# Reading the interface between a minibinder and a DUF3455 protein

The starting design is a helical minibinder of 75 residues, lying across strands and loops of a DUF3455 domain-containing protein from Edaphobacter dinghuensis. All structures and outcomes here are computed, and none comes from an experiment.

Target sequence: MVLEARGVGVQIYTCMKDVDWVWKLKAPDATLFDQHGKAIGKHIAGPTWHLDDGSEVQGKALEVRQQPGTIPWLILAVHSTGGEGLLSQVDVVRRTETKGGLAPSTGCDSAHADAEVRIPYSASYTFFDTKK

Starting binder: QLDPSIVAFLELYTIDELEYLSLAFLDEEVKKIFKKFFERVRGKSDEEIHKELIELIRKNARISRQVQLMYSQLN

Predicted complex (target, then binder):
């Protein structure tokens, strides 16, 4: 384990018509905090984890474990890295201990096209270098 | 017609990865539909499978809603 951080912020959804009217994820907007509660970075679209030391990773979810009442727990494979720092050798990210973040079950229809909602969430993110 | 973000999301994954993700759908009927889909397309090229997958999602609102839900939960 290279790093454990807590992400705290929102999932941002927009109301749009795909095949049906749905709340579509636009982006997360979360601050990452270290084990001591210090803000050390951001979690943004991609999904991307960008640390203040300049390192970042972008992943894709390969495993999904559904959780009642919150966004699922994930295992993500890193497919892109940037900068140099704590995340430079990370190849796996886990999302666990989630709270909130689910899109609303109602409120998206033609009368609410392009509406945005910001849904509070938090999660634990654990970063691994599995090649060591 | 299908949301371009969903198309790009699907193209980020290999077919085997998409099959594995399909096991996580909460809607049991959608999960069964995907199981039968992957059994039916076995042996086709990845390009043919991606095209058929997009059409499967586009033609069925129940499937499309579950795919959007999953997409929204993977960030």
């Amino acid at each position: 384990m290279v790093l454990e951080a807590r992400g705290v912020g929102v999932q941002i959804y927009t109301c749009m018509k795909d095949v049906d009217w749905v709340w579509k994820l636009k982006a997360p907007d979360a601050t990452l905090f270290d084990q001591h509660g210090k803000a050390i970075g951001k979690h943004i679209a991609g999904p991307t984890w960008h640390l203040d030391d300049g390192s970042e990773v972008q992943g894709k979810a390969l495993e999904v474990r559904q959780q009642p009442g919150t966004i699922p727990w994930l295992i993500l494979a890193v497919h892109s890295t940037g900068g140099e720092g704590l995340l430079s050798q990370v190849d796996v990210v886990r999302r666990t201990e989630t709270k909130g973040g689910l899109a609303p079950s109602t409120g998206c229809d033609s009368a609410h096209a392009d509406a945005e909602v910001r849904i509070p969430y938090s999660a634990s993110y654990t970063f691994f270098d599995t090649k060591k | 017609q299908l949301d371009p973000s969903i198309v790009a999301f699907l193209e980020l994954y290999t077919i085997d990865e998409l099959e594995y993700l399909s096991l996580a759908f909460l809607d049991e009927e959608v999960k069964k539909i995907f199981k039968k889909f992957f059994e039916r397309v076995r042996g086709k090229s990845d390009e043919e499978i991606h095209k058929e997958l997009i059409e499967l999602i586009r033609k069925n609102a129940r499937i499309s809603r579950q795919v959007q839900l999953m997409y929204s939960q993977l960030n």

The binder's N-terminal end sits by target Asp18 and Lys24. Its second helix and the residues just before it follow the target from Lys60 to Gln66. Its fifth helix runs from target Val19 past Leu25 to Pro72 and Arg95. Each trial changes the binder and is compared with the running best, initially this design.

## The N-terminal end and the Lys60 strand

What does Ile6Tyr do in the first helix? It is predicted to weaken binding. Binder Ile6 only grazes target Asp18, and the larger tyrosine finds no lasting partner. Binder Asp3 also moves clear of the like charge on Asp18, which should help if anything, so the contacts leave the decline unexplained.

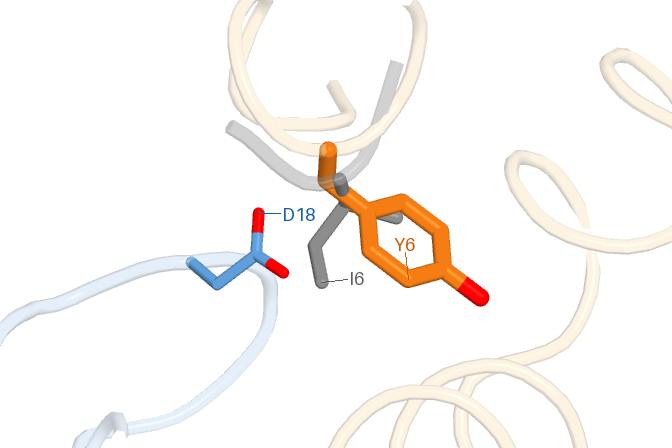
Ile6Tyr near target Asp18, with the old side chain gray, the new one orange and target residues blue. Dashes in these pictures mark polar contacts in a single prediction; a bond that most other predictions lack is treated as absent in the text.

How does Leu21Val/Leu26Lys/Arg58Gln fare? It ranks far lower, with no reliable placement on the target. Binder Leu21 rests against target Leu62 and Leu26 against target Gln66, while Arg58 just brushes target Val19. Shortening one leucine and charging the other may spoil that packing, but the changes cannot be separated.

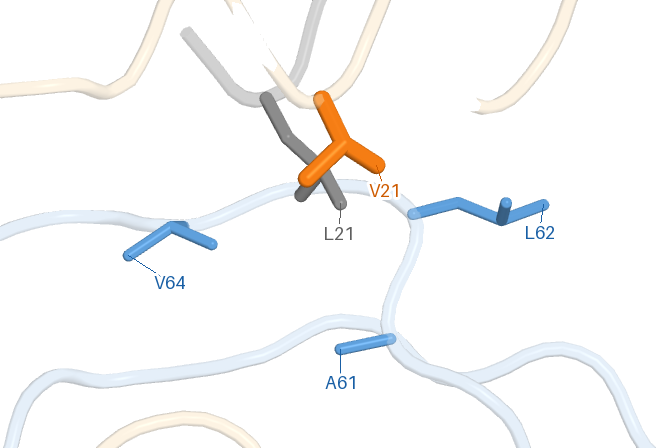
Leu21Val beside target Ala61, Leu62 and Val64.

What comes of swapping a leucine for its isomer, Leu12Ile? This is predicted to impair binding severely, leaving the complex uncertain. Binder Leu12 lies against target Lys60 and hydrogen-bonds to it through its backbone. Isoleucine branches closer to the backbone, which may disturb the helix end that presents this bond.

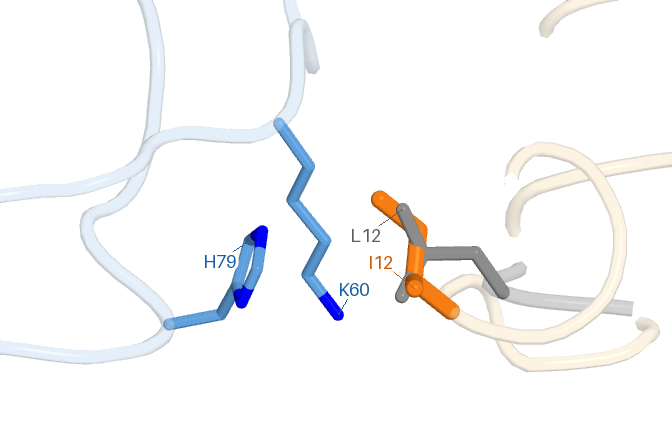
Leu12Ile beside target Lys60 and His79.

Where does Leu2Thr/Glu17Leu/Asn75Leu land? Far lower in the ranking, without a dependable binding position. Binder Leu2 hardly meets the target, and Asn75 lies against target Leu25. Glu17 forms a salt bridge with target Lys60 that leucine cannot make, a plausible cause though not an isolated one.

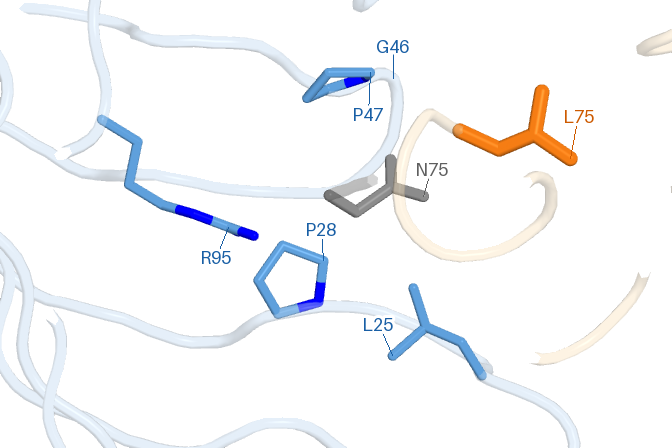
Asn75Leu, with the variant laid onto the earlier pose, near target Leu25, Gly46 and Arg95.

And Ile6Ala/Tyr13Gln/Gln73Met? The variant is expected to be a much weaker binder, and its placement is unresolved. Binder Ile6 has little contact to lose, whereas Gln73 touches target Pro72 and Tyr13 covers target Lys60, Ala61 and Leu62. Glutamine at 13 lacks the ring's broad surface, which may contribute.

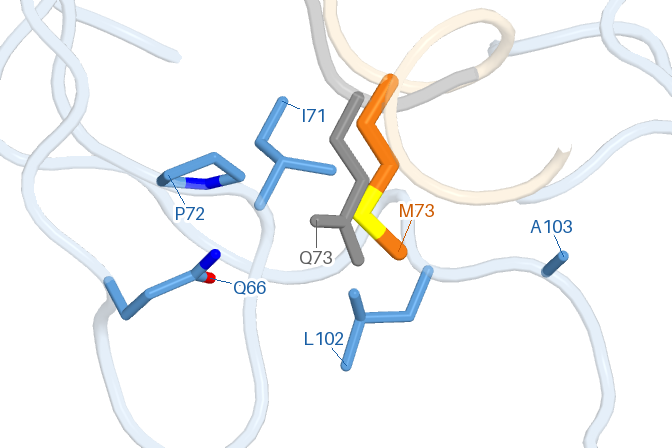
Gln73Met, with the variant laid onto the earlier pose, near target Gln66, Pro72 and Leu102.

What follows from Gln1Leu/Glu17Leu/Ala24Gly? Predicted binding weakens sharply, and no trustworthy arrangement emerges. Binder Gln1 is peripheral, but the bridge from Glu17 to target Lys60 is removed again. Glycine also takes away the methyl group that Ala24 offers target Val64, and may loosen the second helix.

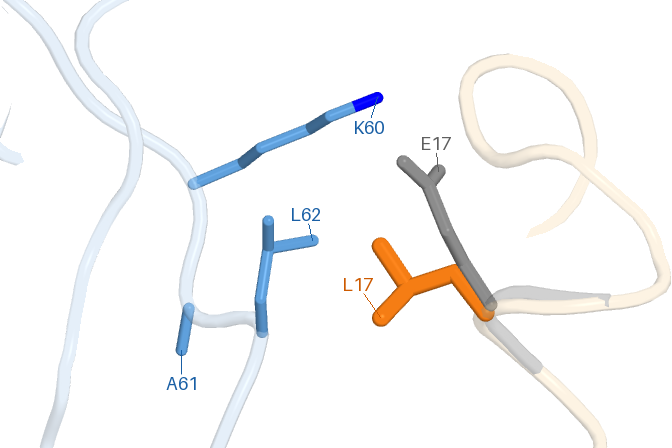
Glu17Leu, with the variant laid onto the earlier pose, beside target Lys60, Ala61 and Leu62.

## The C-terminal end and its neighbours

How does the binder respond to Ala24Gly/Tyr71His/Asn75Ser? It ranks much lower. Gly24 loses alanine's contact with target Val64 and its backbone bond to target Gln66. His71 leaves target Lys24, and Ser75 only skims target Leu25 and its surroundings. Binder Tyr20 gains a hydrogen bond to target Glu63, but Ser72 loses one to the backbone of target Leu25. Together, the smaller side chains seem to thin the interface.

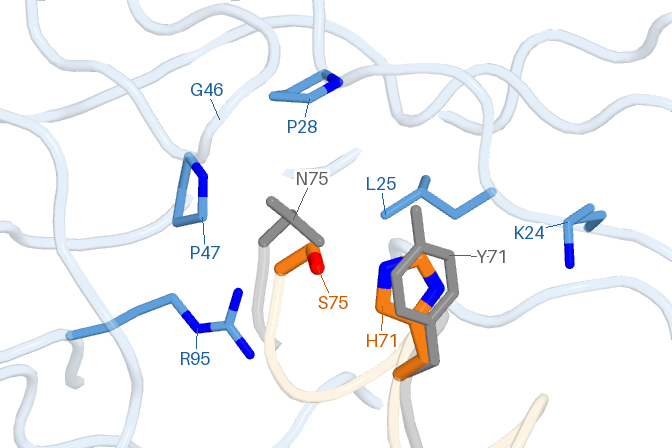
Asn75Ser and Tyr71His near target Lys24, Leu25, Pro47 and Arg95.

What happens with Leu2Lys/Tyr13Trp/Gln73Trp? The set is predicted to impair binding greatly, and the binder settles in a different position. Trp13 now meets target Lys99, Pro120 and Tyr121, Trp73 meets target Pro104, Val117 and Ile119, and Lys2 has no steady partner. The bulky rings may fit the original site poorly.

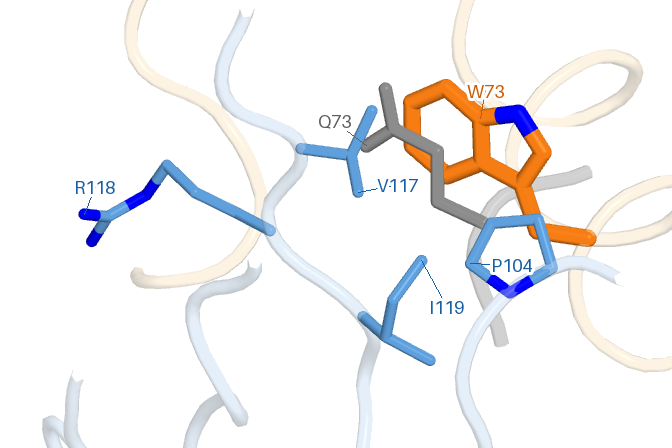
Gln73Trp, with the old binder laid onto the new pose, near target Pro104, Val117 and Ile119.

What does one extra methylene do, in Asn75Gln? It is predicted to strengthen binding, and this design becomes the running best. Like asparagine, glutamine lies against target Leu25, but it also reaches target Pro28 and hydrogen-bonds to the backbone of target Gly46, while its own backbone bonds to target His43. Binder Arg65 gains contact with target Val22, although Asp3 and Ser5 lose hydrogen bonds. The amide's longer reach is a likely reason for the gain.

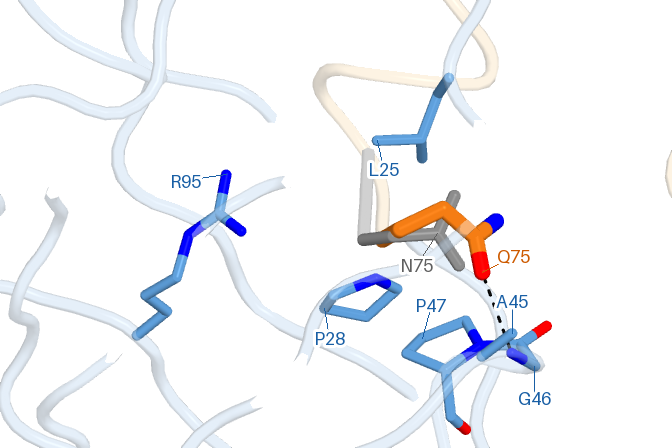
Asn75Gln among target Leu25, Pro28, Gly46 and Pro47.

With Gln75 in place, how does Leu12Asn/Phe25Ile/Gln73Leu compare? It ranks higher, and all three changes are carried forward. Asn12 keeps the backbone bond to target Lys60 but gives up contact with target His79. Ile25 stays on target Val64 and leaves target Pro72. Leu73 retains Pro72 and the backbone bond to target Arg95, but loses target Leu102. Elsewhere, binder Asp3 returns to target Asp18 and Ala24 loosens its hold. These contacts offer no clear explanation, and this trial cannot divide the credit.

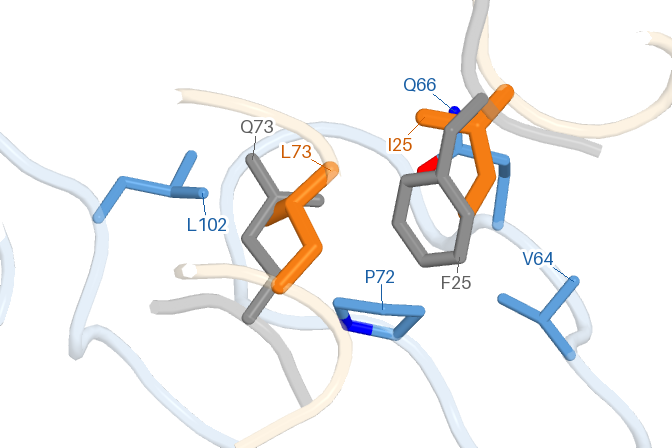
Gln73Leu and Phe25Ile near target Val64, Gln66, Pro72 and Leu102.

## The Asp18 loop and the patch around Val64 and Pro72

What is the effect of Ser64Phe in the fifth helix? The result is expected to be a far weaker binder, with no convincing placement. Binder Ser64 sits against target Val19 and hydrogen-bonds to the backbone of target Asp18. Phenylalanine cannot replace the hydroxyl and probably crowds the loop.

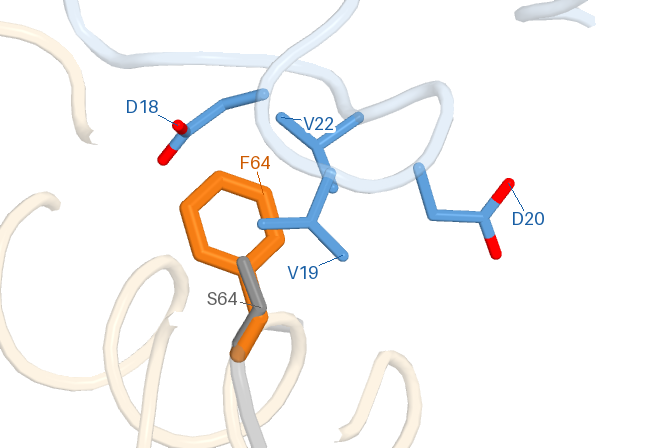
Ser64Phe, with the variant laid onto the earlier pose, beside target Asp18, Val19 and Asp20.

What about the reversal Ile25Phe? It ranks far lower, and the binder shifts position. Isoleucine touches target Val64, whereas the ring ends up against target Val10 and Pro120. Earlier designs hold Phe25 at the original site, so the effect seems to depend on the rest of the binder.

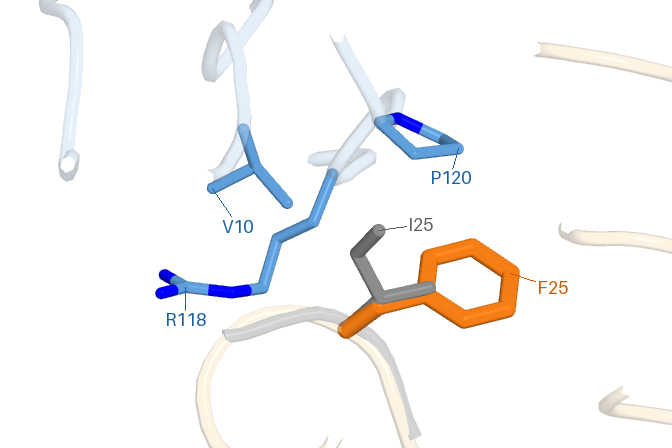
Ile25Phe, with the old binder laid onto the new pose, near target Val10, Arg118 and Pro120.

How do three rings fare, in Asp3Tyr/Glu17Phe/Ala24His? They are predicted to weaken binding drastically, leaving the docking in doubt. Binder Asp3 and Glu17 form salt bridges with target Lys24 and Lys60, respectively, and neither replacement carries their charge. Histidine also adds bulk where Ala24 lightly meets target Val64 and Gln66.

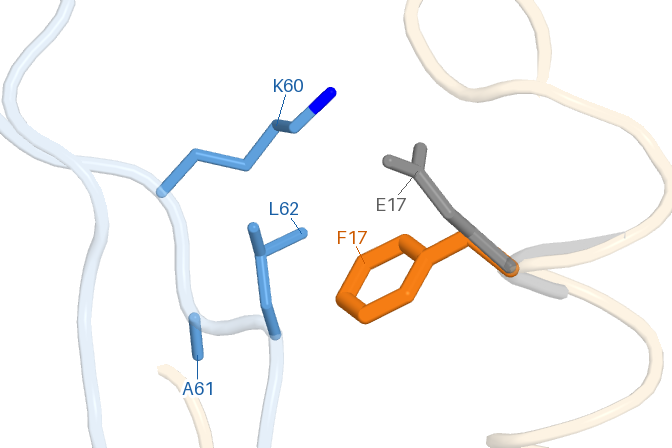
Glu17Phe, with the variant laid onto the earlier pose, beside target Lys60, Ala61 and Leu62.

What does Leu73Gln show on its own? It is predicted to impair binding. Both residues touch target Pro72 and bond through their backbone to target Arg95. Binder Tyr20 and Ala24 gain hydrogen bonds, while Ser5 loses its bond to target Lys24 and Glu17 leaves target Leu62. Leucine is therefore favored here, perhaps because a nonpolar side chain better suits the proline ring.

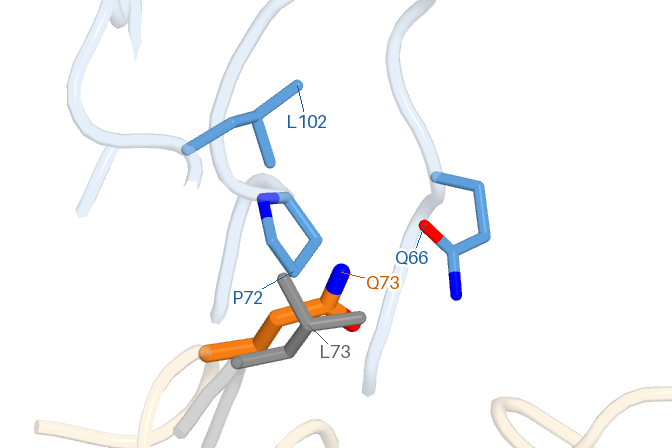
Leu73Gln near target Gln66, Pro72 and Leu102.

And both reversals with a new ring, Leu2Phe/Ile25Phe/Leu73Gln? This combination ranks lower. Phe2 lies against target Asp18, which leucine only brushes, while binder Asp3 loses its contacts there. Phe25 again spans target Val64 and Pro72, and Gln73 adds target Leu102. Phenylalanine at 25 can evidently still occupy the original site, but wider contact does not ensure a better prediction.

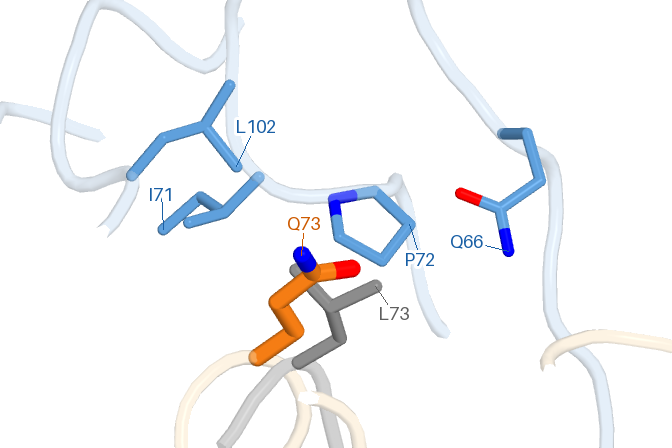
Leu73Gln beside target Gln66, Ile71, Pro72 and Leu102.

## The charges at Lys24, Lys60 and Asp20

Where does Asp3Gly/Tyr13Asp/Tyr71Asp leave the design? It is expected to be a much weaker binder, and cannot be placed reliably. Glycine removes the salt bridge to target Lys24, and Asp13 lacks the ring that covers target Lys60 and Ala61. Binder Tyr71 is by now only marginally in contact. New acids near the target's lysines apparently do not compensate.

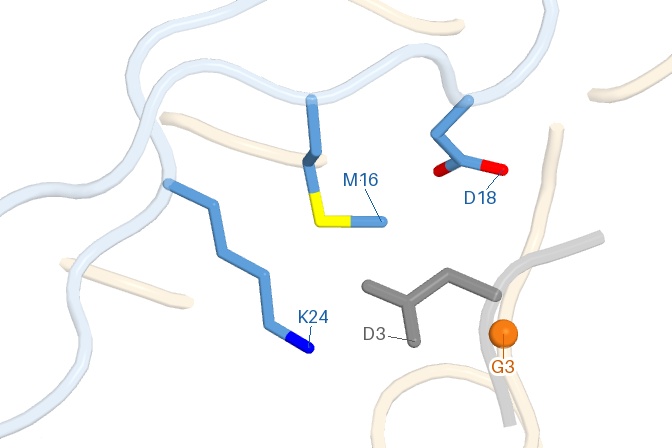
Asp3Gly, with the variant laid onto the earlier pose, near target Met16, Asp18 and Lys24.

What results from Asn12Trp/Glu17Val/Ala61Ile? Predicted binding is greatly impaired, with no secure position on the target. Binder Asn12 and Glu17 both engage target Lys60, and binder Ala61 sits against target Asp20. The set removes a salt bridge and puts greasy bulk beside charged groups, and either could be responsible.

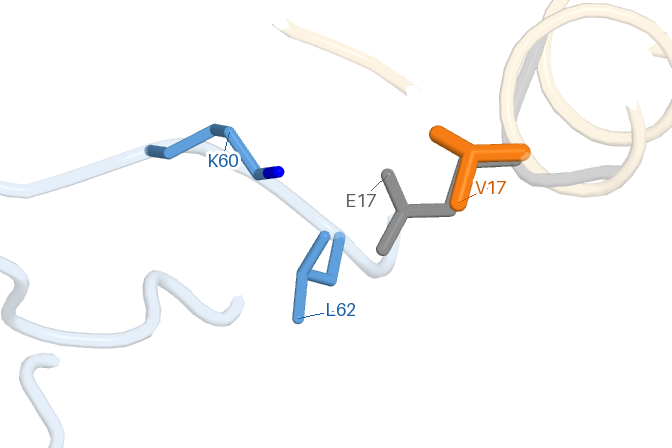
Glu17Val, with the variant laid onto the earlier pose, beside target Lys60 and Leu62.

How does Ser5Gln/Glu17Ala/Arg65Phe turn out? It ranks far lower, and the complex is poorly defined. Glutamine lengthens the side chain that hydrogen-bonds to target Lys24. Alanine cannot pair with target Lys60, nor can phenylalanine reproduce the salt bridge from binder Arg65 to target Asp20. Losing those charge pairs together is a plausible cause.

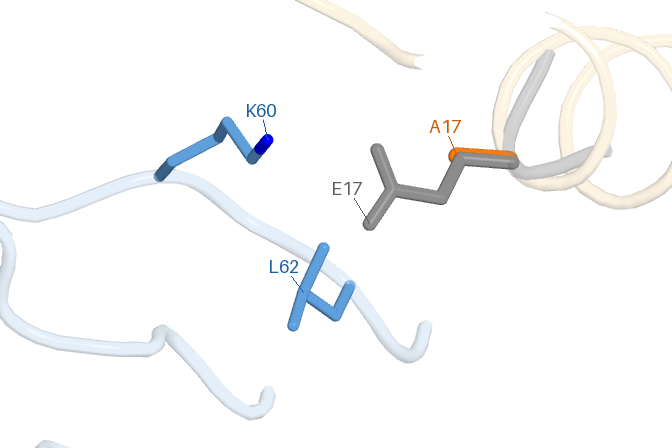
Glu17Ala, with the variant laid onto the earlier pose, beside target Lys60 and Leu62.

## What this target wants

The best design overall carries Leu12Asn/Phe25Ile/Gln73Leu/Asn75Gln. It ranks far higher than the start, and its interface is predicted with confidence.

Final binder: QLDPSIVAFLENYTIDELEYLSLAILDEEVKKIFKKFFERVRGKSDEEIHKELIELIRKNARISRQVQLMYSLLQ

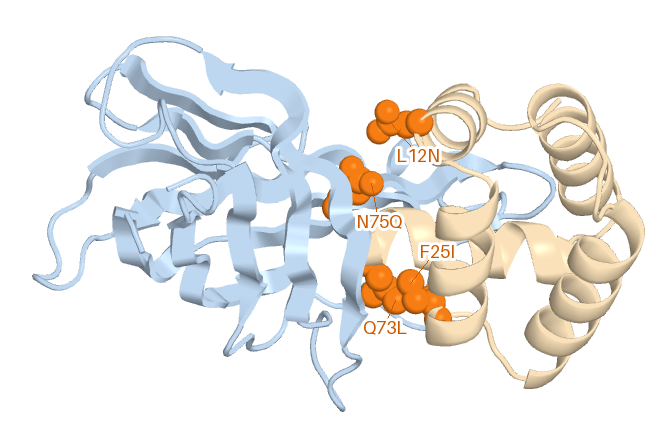
The final complex, with the target pale blue, the binder pale orange and side chains that differ from the start as orange spheres.

The predictions favor complementary charges: binder Asp3 facing target Lys24, Glu17 facing target Lys60, and Arg65 facing target Asp20. Along the Lys60 strand they favor keeping the ring of binder Tyr13 and the backbone bond from position 12, where asparagine is accommodated. Every variant replacing Glu17 or Tyr13 ranks far lower, though always with other changes present. Binder Ser5, Tyr20, Gln68 and Ser72 supply further hydrogen bonds that these trials do not test singly.

Single changes give firmer guidance. The predictions favor a small polar serine at binder position 64, against the target's Asp18 loop. In the final background they prefer compact aliphatic residues at 25 and 73, with isoleucine on target Val64 and leucine on target Pro72. At 75 they favor glutamine over asparagine, although its only clear contact in the final model is target Leu25.

They disfavor aromatic rings at binder positions 6 and 64, isoleucine at 12, and combinations that trade salt bridges for hydrophobic bulk.